# Designing a nanobody against a GIY-YIG nuclease

The target is a GIY-YIG nuclease family protein from a Betaproteobacteria bacterium.

Target sequence: MAHLSTRALAARARAAKRWYVYLILCRRGAIYTGIARNVAVRYAQHVAGTGARYTHANPPSCLLVKFACLNQSEASRMEAAIKRLAASDKRKLVDKTGATVRKLLFG

Starting nanobody, numbered sequentially: EVQLVESGGGLVQAGGSLRLSCAASGRTFDIYAMGWFRQAPGKERTFVARIFWDNGNTYYADSVKGRFTISRDNAKNTVYLQMNSLKPEDTAIYYCAADVFSGSGVLDDYWGQGTQVTVSS

Backbone model:
Amino acid sequence: MAHLSTRALAARARAAKRWYVYLILCRRGAIYTGIARNVAVRYAQHVAGTGARYTHANPPSCLLVKFACLNQSEASRMEAAIKRLAASDKRKLVDKTGATVRKLLFG
Amino acid sequence: EVQLVESGGGLVQAGGSLRLSCAASGRTFDIYAMGWFRQAPGKERTFVARIFWDNGNTYYADSVKGRFTISRDNAKNTVYLQMNSLKPEDTAIYYCAADVFSGSGVLDDYWGQGTQVTVSS
């Protein structure tokens, strides 16, 4: 373990427990929304065609953004809220910080 | 909390380069992500580039891919935006922003004052 302050160690422990909502740009402009603890691993599964039926049928072009959430419950709520948005509104989320997105969706 | 100070803006001819810096201070261990956004006159502020603290992954707007590079120095308190092959369309105020977790786990954001980049013909 690197020599880190107690505050830094606590921050790293909190980071390890976070869940994320992520948005994938798929072929023809469709946007897939999902949640994961490790977005890089999950995105790799989507690229490999083993992530979801949707992304198997609509291969990923890129990972647009991820937003940190406190826990799985918050990530699930945020995922649901994002899935209700039109594709153009989902794309506009890229232009915001995670904190601003959270405020917009949960208010 | 967290303070962000941008520098490095200025006037440059098309095809030229600039490097923007954003120095972060305060609760820097709680930063989740930092990024650059820009606002051209009469336009909405748009995303340019983002770097995540957990794994160092970077993301870019399509309009800047291949030309701009976001990076973080070893001190972990400064992020950079290296802007190459600048075009007049890159003219904007560039803002640094950070997403930061509070001690209670609430996510909040912090913004710098902005630095003007002007790319002349």
């Amino acid at each position: 373990m690197a020599h880190l302050s107690t505050r830094a160690l606590a921050a790293r422990a909190r980071a390890a427990k976070r869940w994320y909502v992520y948005l994938i740009l798929c072929r023809r402009g469709a946007i897939y929304t999902g949640i994961a603890r490790n977005v890089a691993v999950r995105y790799a599964q989507h690229v490999a065609g083993t992530g979801a039926r949707y992304t198997h049928a609509n291969p990923p072009s890129c990972l647009l953004v991820k937003f940190a959430c406190l826990n799985q419950s918050e990530a699930s709520r945020m995922e649901a809220a994002i899935k209700r948005l039109a594709a153009s509104d989902k794309r506009k989320l890229v232009d915001k910080t995670g904190a601003t997105v959270r405020k917009l969706l949960f208010g | 909390e967290v303070q962000l100070v941008e520098s490095g803006g200025g006037l440059v001819q098309a095809g030229g380069s600039l490097r923007l810096s954003c120095a972060a201070s305060g609760r820097t261990f709680d930063i989740y992500a930092m990024g650059w956004f820009r606002q051209a006159p009469g336009k909405e502020r748009t995303f340019v580039a983002r770097i995540f603290w957990d794994n160092g992954n970077t993301y870019y707007a399509d309009s800047v891919k291949g030309r701009f590079t976001i990076s973080r120095d070893n001190a972990k308190n400064t992020v950079y935006l290296q802007m190459n092959s600048l075009k007049p369309e890159d003219t904007a105020i560039y803002y640094c922003a950070a997403d930061v977790f509070s001690g209670s786990g609430v996510l909040d954001d912090y913004w710098g004052q902005g630095t003007q980049v002007t790319v002349s013909s």

All structures and binding changes described here come from computation, not from measurement.

## 1. Phenylalanine in place of Tyr32

Q: The binder's Tyr32, in CDR1, lies against the target's Tyr20 and Ala68 and hydrogen-bonds to the Lys66 backbone. Does phenylalanine here make a weaker or stronger partner?

A: Apparently neither, by prediction, so the parent sequence stays. Phe32 touches Tyr20 and Lys66 without the hydrogen bond, and the binder's Val106 reaches the target's Leu70. The ring seems to matter more than its hydroxyl.

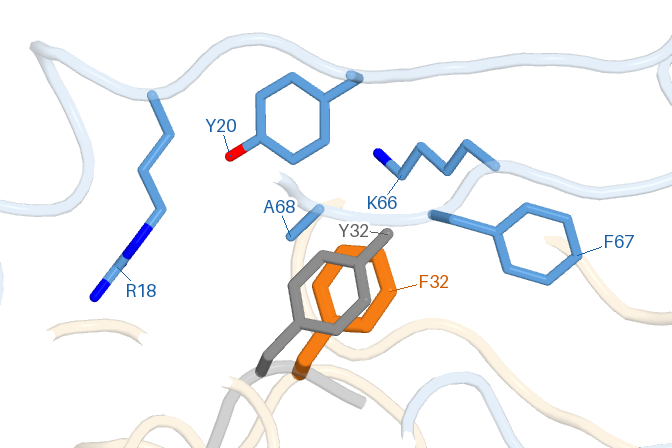
Phenylalanine (orange) in place of Tyr32 (gray), with target residues in blue, including Tyr20, Lys66 and Ala68. Only one of the repeated predictions is pictured each time, with dashes for its possible hydrogen bonds; the discussion ignores those that don't recur across predictions.

## 2. Phenylalanine in place of Tyr59

Q: Tyr59, in the binder's CDR2, rests on Leu63 in a target strand. If we put phenylalanine here, do we lose affinity?

A: Yes, predicted affinity falls sharply, and the mutation is dropped. The variant cannot be placed reliably on the target. Only a hydroxyl has gone, and the contacts do not explain why it matters.

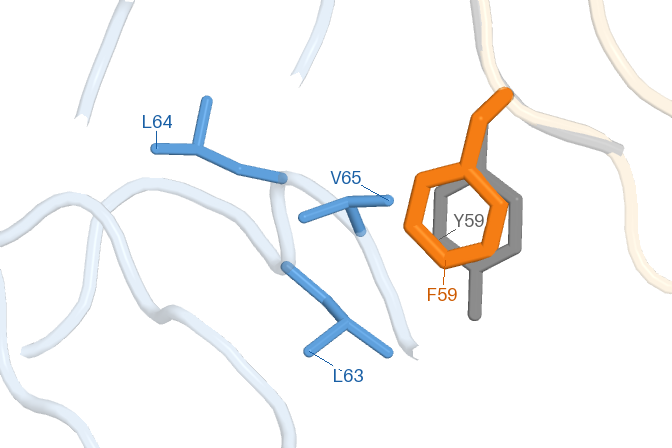
Phenylalanine in place of Tyr59, overlaid on the parent's pose near target Leu63, Leu64 and Val65.

## 3. Leucine in place of Asp99

Q: The binder's Asp99, in CDR3, touches the target's Thr97 and Gly98 and hydrogen-bonds to the backbone of Gly98 and Ala99. How would you summarise the effect of leucine here?

A: Greatly reduced binding is predicted, so Asp99 stays. No dependable pose emerges. Leucine is similar in size but cannot accept hydrogen bonds through its side chain, which probably leaves the target's backbone without a polar partner.

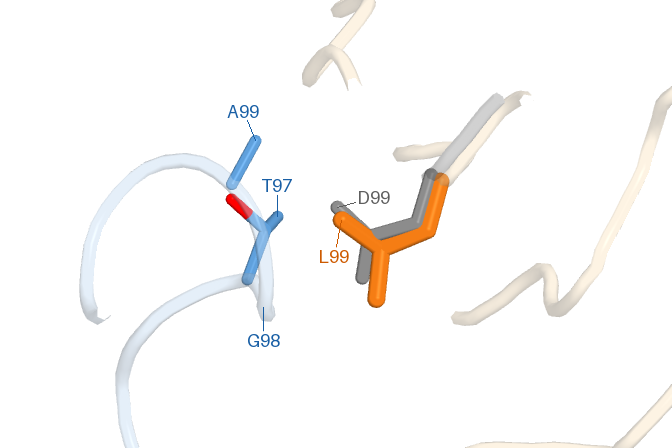
Leucine in place of Asp99, overlaid on the parent's pose beside target Thr97, Gly98 and Ala99.

## 4. Tryptophan in place of Phe52

Q: Phe52, in the binder's CDR2, leans on the target's Lys66. Is tryptophan here a gain, a loss or neutral for binding?

A: A predicted gain, and this variant becomes the parent sequence. Trp52 spans Leu64, Val65 and Lys66, so the larger ring probably helps by covering more of the strand. The binder's Tyr59 also reaches Val94, and its Phe101 reaches Cys69 and Leu70, although hydrogen bonds to the target's Ala99 and Thr100 disappear.

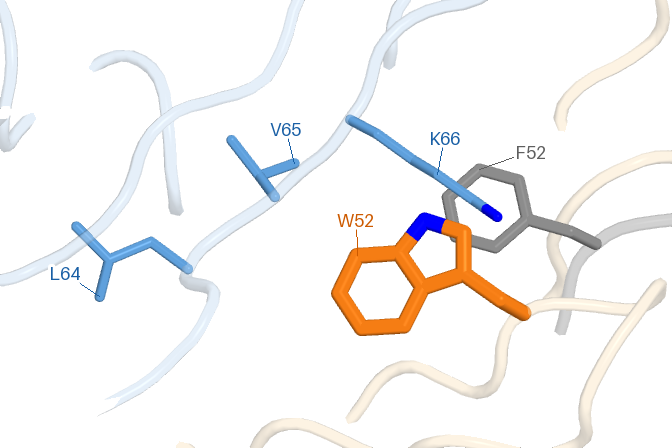
Tryptophan in place of Phe52, with target Leu64, Val65 and Lys66.

## 5. Aspartate in place of Phe29

Q: The binder's Phe29, in CDR1, sits against Ala8 and Ala11 on a target helix. Is the variant with aspartate here a weaker or stronger partner?

A: Weaker, the prediction suggests, and it is set aside. The binder adopts a different pose, in which Asp29 has no lasting contact with the target. A small charged group is probably a poor substitute for a ring covering alanine methyl groups.

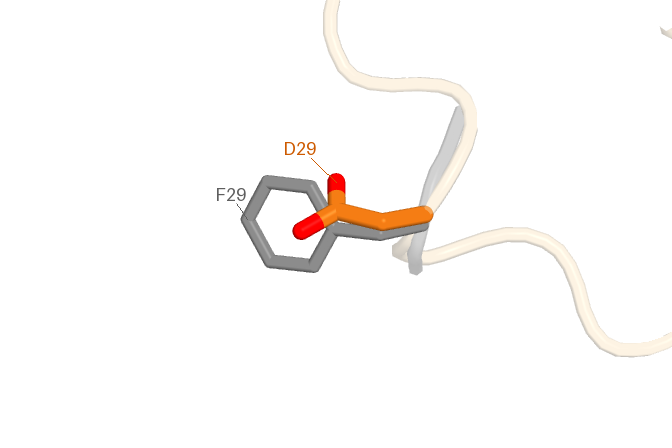
Aspartate in place of Phe29, with the parent overlaid on the new pose and no target residue near enough to draw.

## 6. Leucine in place of Phe101

Q: Phe101, in the binder's CDR3, contacts the target's Arg18, Ala68, Cys69 and Leu70. If we substitute leucine, do we lose affinity?

A: No, predicted affinity holds, and the parent sequence is unchanged. Leu101 keeps those neighbours except Leu70, and its backbone hydrogen-bonds to Arg18. Elsewhere, the binder's Trp52 hydrogen-bonds to the Lys66 backbone, while its Arg27 approaches the similarly charged Arg7. A nonpolar side chain seems sufficient here, aromatic or not.

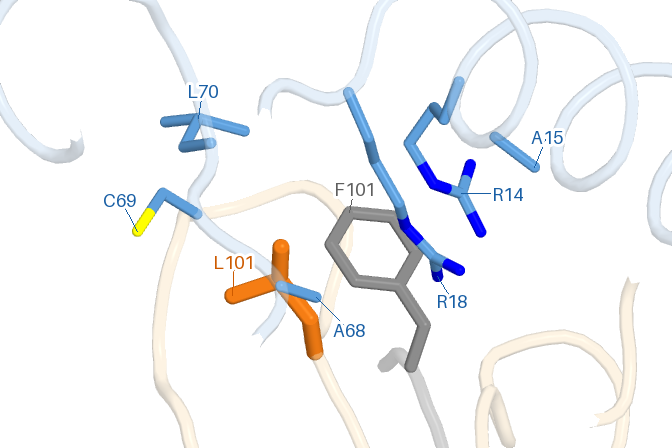
Leucine in place of Phe101, among target residues including Arg18, Ala68, Cys69 and Leu70.

## 7. Histidine in place of Trp52

Q: The binder's Trp52 covers the target's Leu64, Val65 and Lys66. What is the binding consequence of histidine in its place?

A: Much weaker predicted binding, so tryptophan stays. The pose changes, with His52 touching Cys62 and Leu64 and hydrogen-bonding to the backbone of Leu63 and Leu64. The order of tryptophan, then phenylalanine, then histidine suggests that broad nonpolar coverage counts for more here than added hydrogen bonds.

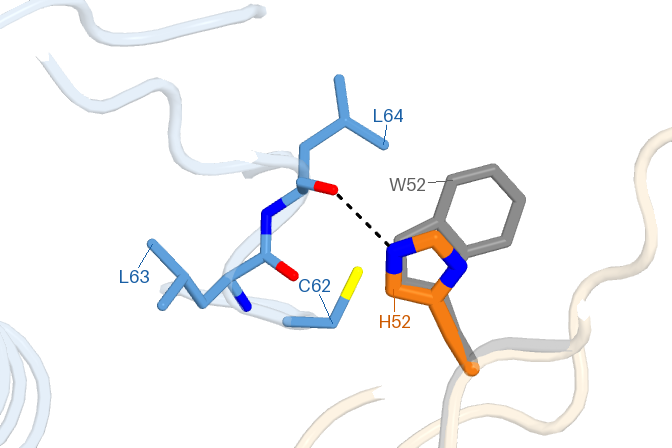
Histidine in place of Trp52, with the parent overlaid on the new pose beside target Cys62, Leu63 and Leu64.

## 8. Glutamate in place of Asp108

Q: Asp108, in the binder's CDR3, only grazes the target's Ala99. Would you label glutamate here a gain, a loss or neutral?

A: Neutral in the prediction, and it is not adopted. Glu108 grazes Ala99 just as lightly. With the same charge and so little contact, the extra length probably has nothing to act on.

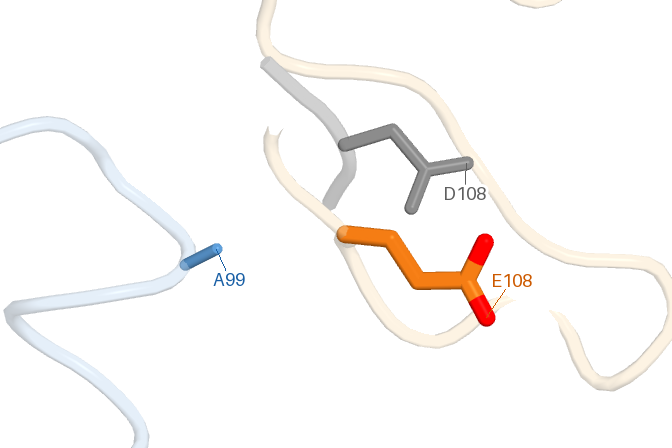
Glutamate in place of Asp108, near target Ala99.

## 9. Glutamate in place of Asp99

Q: In the current parent sequence, the binder's Asp99 touches the target's Thr97 and hydrogen-bonds to the Gly98 backbone. Does glutamate make a weaker or stronger partner?

A: Stronger, as modelled, and this becomes the parent sequence, carrying Trp52 and Glu99. Glu99 makes the same contacts. The binder's Tyr32 regains its hydrogen bond to the Lys66 backbone and packs against that residue, and its Val106 meets Leu70. Meanwhile, its Phe37 leaves Thr97, and its Phe101 leaves Cys69 and Leu70. Unlike leucine, glutamate preserves the carboxylate, and its longer reach may let the surrounding loops settle better.

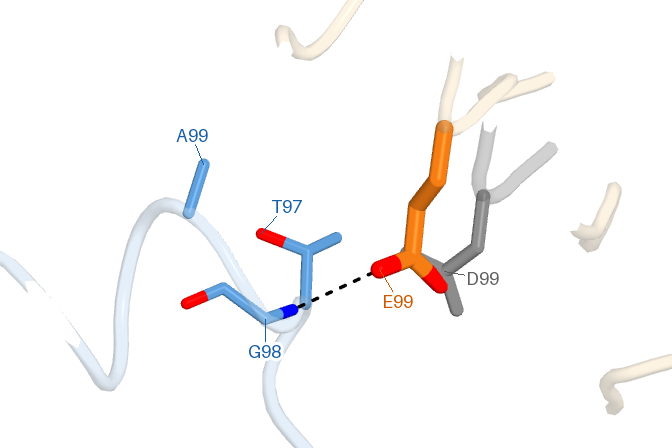
Glutamate in place of Asp99, with target Thr97, Gly98 and Ala99.

## 10. Phenylalanine in place of Ser104

Q: The binder's Ser104, in CDR3, just brushes Leu70 in a target loop. If we introduce phenylalanine, do we lose affinity?

A: Yes, predicted affinity drops steeply, and serine is retained. Phe104 hardly touches Leu70 either, and the binder's Val106 loses its contact with that residue. The ring may disturb CDR3 without finding a surface to cover.

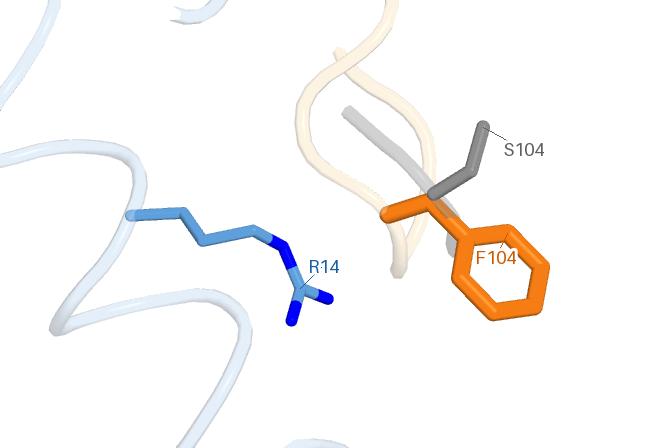
Phenylalanine in place of Ser104, with target Arg14.

## 11. Phenylalanine in place of Tyr32

Q: The binder's Tyr32 now packs against the target's Tyr20, Lys66 and Ala68 and hydrogen-bonds to the Lys66 backbone. How would you summarise phenylalanine in this setting?

A: Predicted binding is essentially unaltered, so the parent sequence stands. Phe32 keeps all three neighbours but loses the hydrogen bond, while the binder's Phe29 reaches Arg7 and its Leu107 reaches Ala68. Again, ring packing appears to do most of the work.

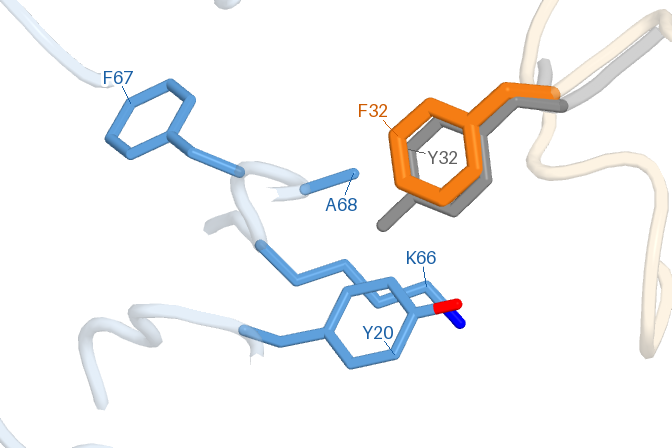
Phenylalanine in place of Tyr32, with target Tyr20, Lys66, Phe67 and Ala68.

## 12. Aspartate in place of Phe29

Q: With Glu99 present, the binder's Phe29 rests on the target's Ala8. Is aspartate at position 29 a gain, a loss or neutral?

A: A predicted loss, and it is not carried forward. Asp29 forms a salt bridge with Arg7, and the binder's Asp30 forms one with Arg18. Its Asp109 gains contact with Ala99, but its Val106 leaves Leu70. Exposed salt bridges compete with water and probably cannot repay the lost nonpolar packing.

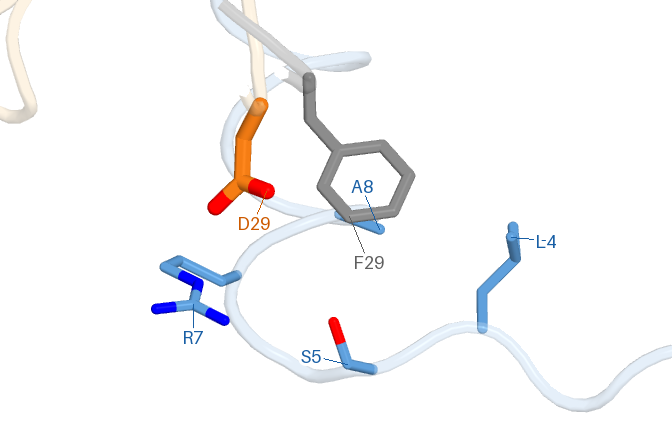
Aspartate in place of Phe29, near target Leu4, Ser5, Arg7 and Ala8.

## 13. Alanine in place of Ser102

Q: Ser102, in the binder's CDR3, makes only glancing contact with the target's Arg14. Is the alanine variant a weaker or stronger partner?

A: Far weaker, by prediction, so serine remains. Ala102 has no persistent target contact, and the binder's Val106 loses Leu70 while its Asp109 picks up Ala99. The contacts hardly account for so large an effect, though the hydroxyl may help shape the loop.

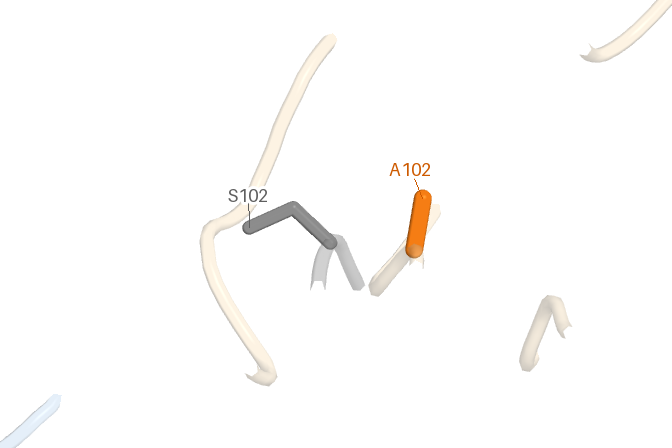
Alanine in place of Ser102, with no target residue close enough to show.

## 14. Glutamate in place of Asp30

Q: The binder's Asp30, in CDR1, now only skims the target's Ala11. If we lengthen it to glutamate, do we lose affinity?

A: Yes, computed affinity falls, and the mutation is discarded. Glu30 forms a salt bridge with Arg18, the binder's Phe37 and Asp109 gain contacts with Thr97 and Ala99 respectively, and its Val106 leaves Leu70. Reaching Arg18 may come at the expense of the nearby CDR3 packing.

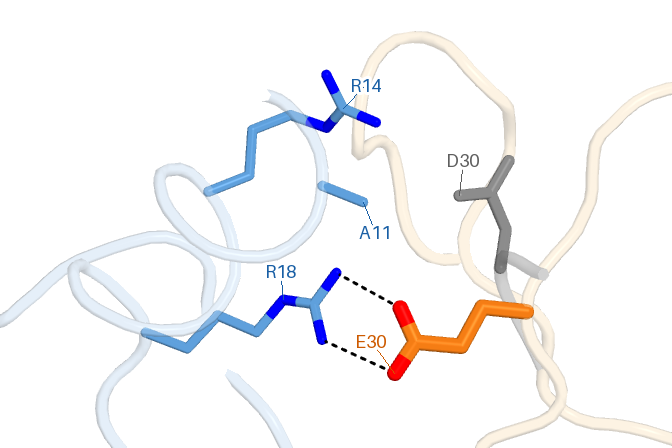
Glutamate in place of Asp30, with target Ala11, Arg14 and Arg18.

## 15. Isoleucine in place of Asn57

Q: Asn57, in the binder's CDR2, has no consistent contact with the target. What is the binding consequence of isoleucine here?

A: Little or none is predicted, and the parent sequence is kept. Ile57 does not engage the target either, which probably explains why trading a polar side chain for a nonpolar one matters so little.

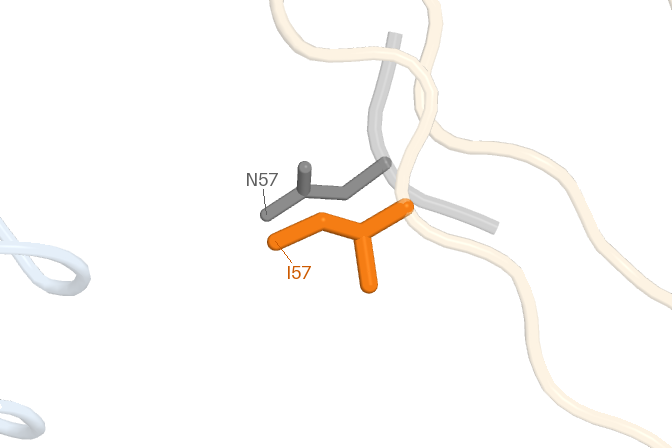
Isoleucine in place of Asn57, with no target residue within drawing range.

## 16. Tryptophan in place of Gly105

Q: The binder's Gly105, in CDR3, lightly touches the target's Arg18 and Leu70. Would you label tryptophan here a gain, a loss or neutral?

A: A large predicted loss, so glycine stays. Trp105 packs against Leu70, but the binder's Val106 no longer does, and its Phe29 gains contact with Arg7. The loop may need glycine's small size or backbone freedom.

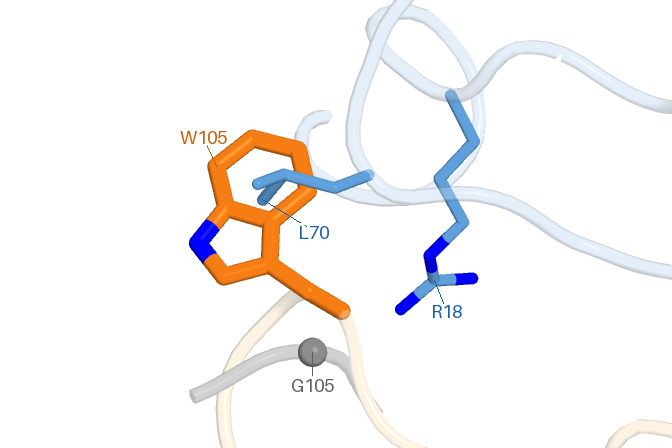
Tryptophan in place of Gly105, with target Arg18 and Leu70.

## What this target wants from a binder

The best design overall is variant 9, with tryptophan in place of Phe52 and glutamate in place of Asp99. It is predicted to bind far better than the starting nanobody, with moderate confidence in the modelled interface.

Final sequence: EVQLVESGGGLVQAGGSLRLSCAASGRTFDIYAMGWFRQAPGKERTFVARIWWDNGNTYYADSVKGRFTISRDNAKNTVYLQMNSLKPEDTAIYYCAAEVFSGSGVLDDYWGQGTQVTVSS

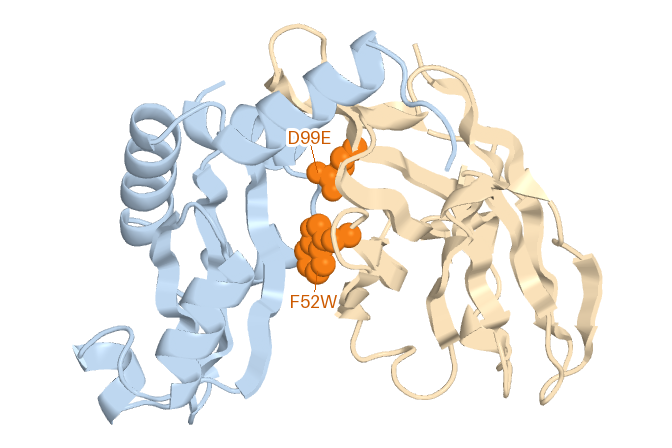
The whole final complex, with the target pale blue, the binder pale orange, and Trp52 and Glu99 as orange spheres.

The predictions favor aromatic coverage of the target's strands. That means tryptophan at binder position 52 over Val65 and Lys66, tyrosine or phenylalanine at 32 against Tyr20, Lys66 and Ala68, and tyrosine rather than phenylalanine at 59, beside Leu64 and Val94. They also favor nonpolar side chains at 29, facing Ala8, and at 101, facing Arg18 and Ala68.

The target's stretch from Val94 to Gly98 offers polar partners. A carboxylate at binder position 99, preferably glutamate, suits the Gly98 backbone. The binder's Arg50 hydrogen-bonds to the backbone of Val94 and Lys96, its Asp109 hydrogen-bonds to Thr97, and its Phe47 rests on Asp95. These three are never varied, nor is Asp54, which forms a salt bridge with Lys66.

The predictions disfavor leucine at binder position 99, histidine at 52, and acidic mutations at 29 or 30, even when these add salt bridges. They also favor leaving Ser102, Ser104 and Gly105 alone, despite their faint contacts. Each mutation there costs the contact between the binder's Val106 and the target's Leu70, which may signal a disturbed CDR3 loop.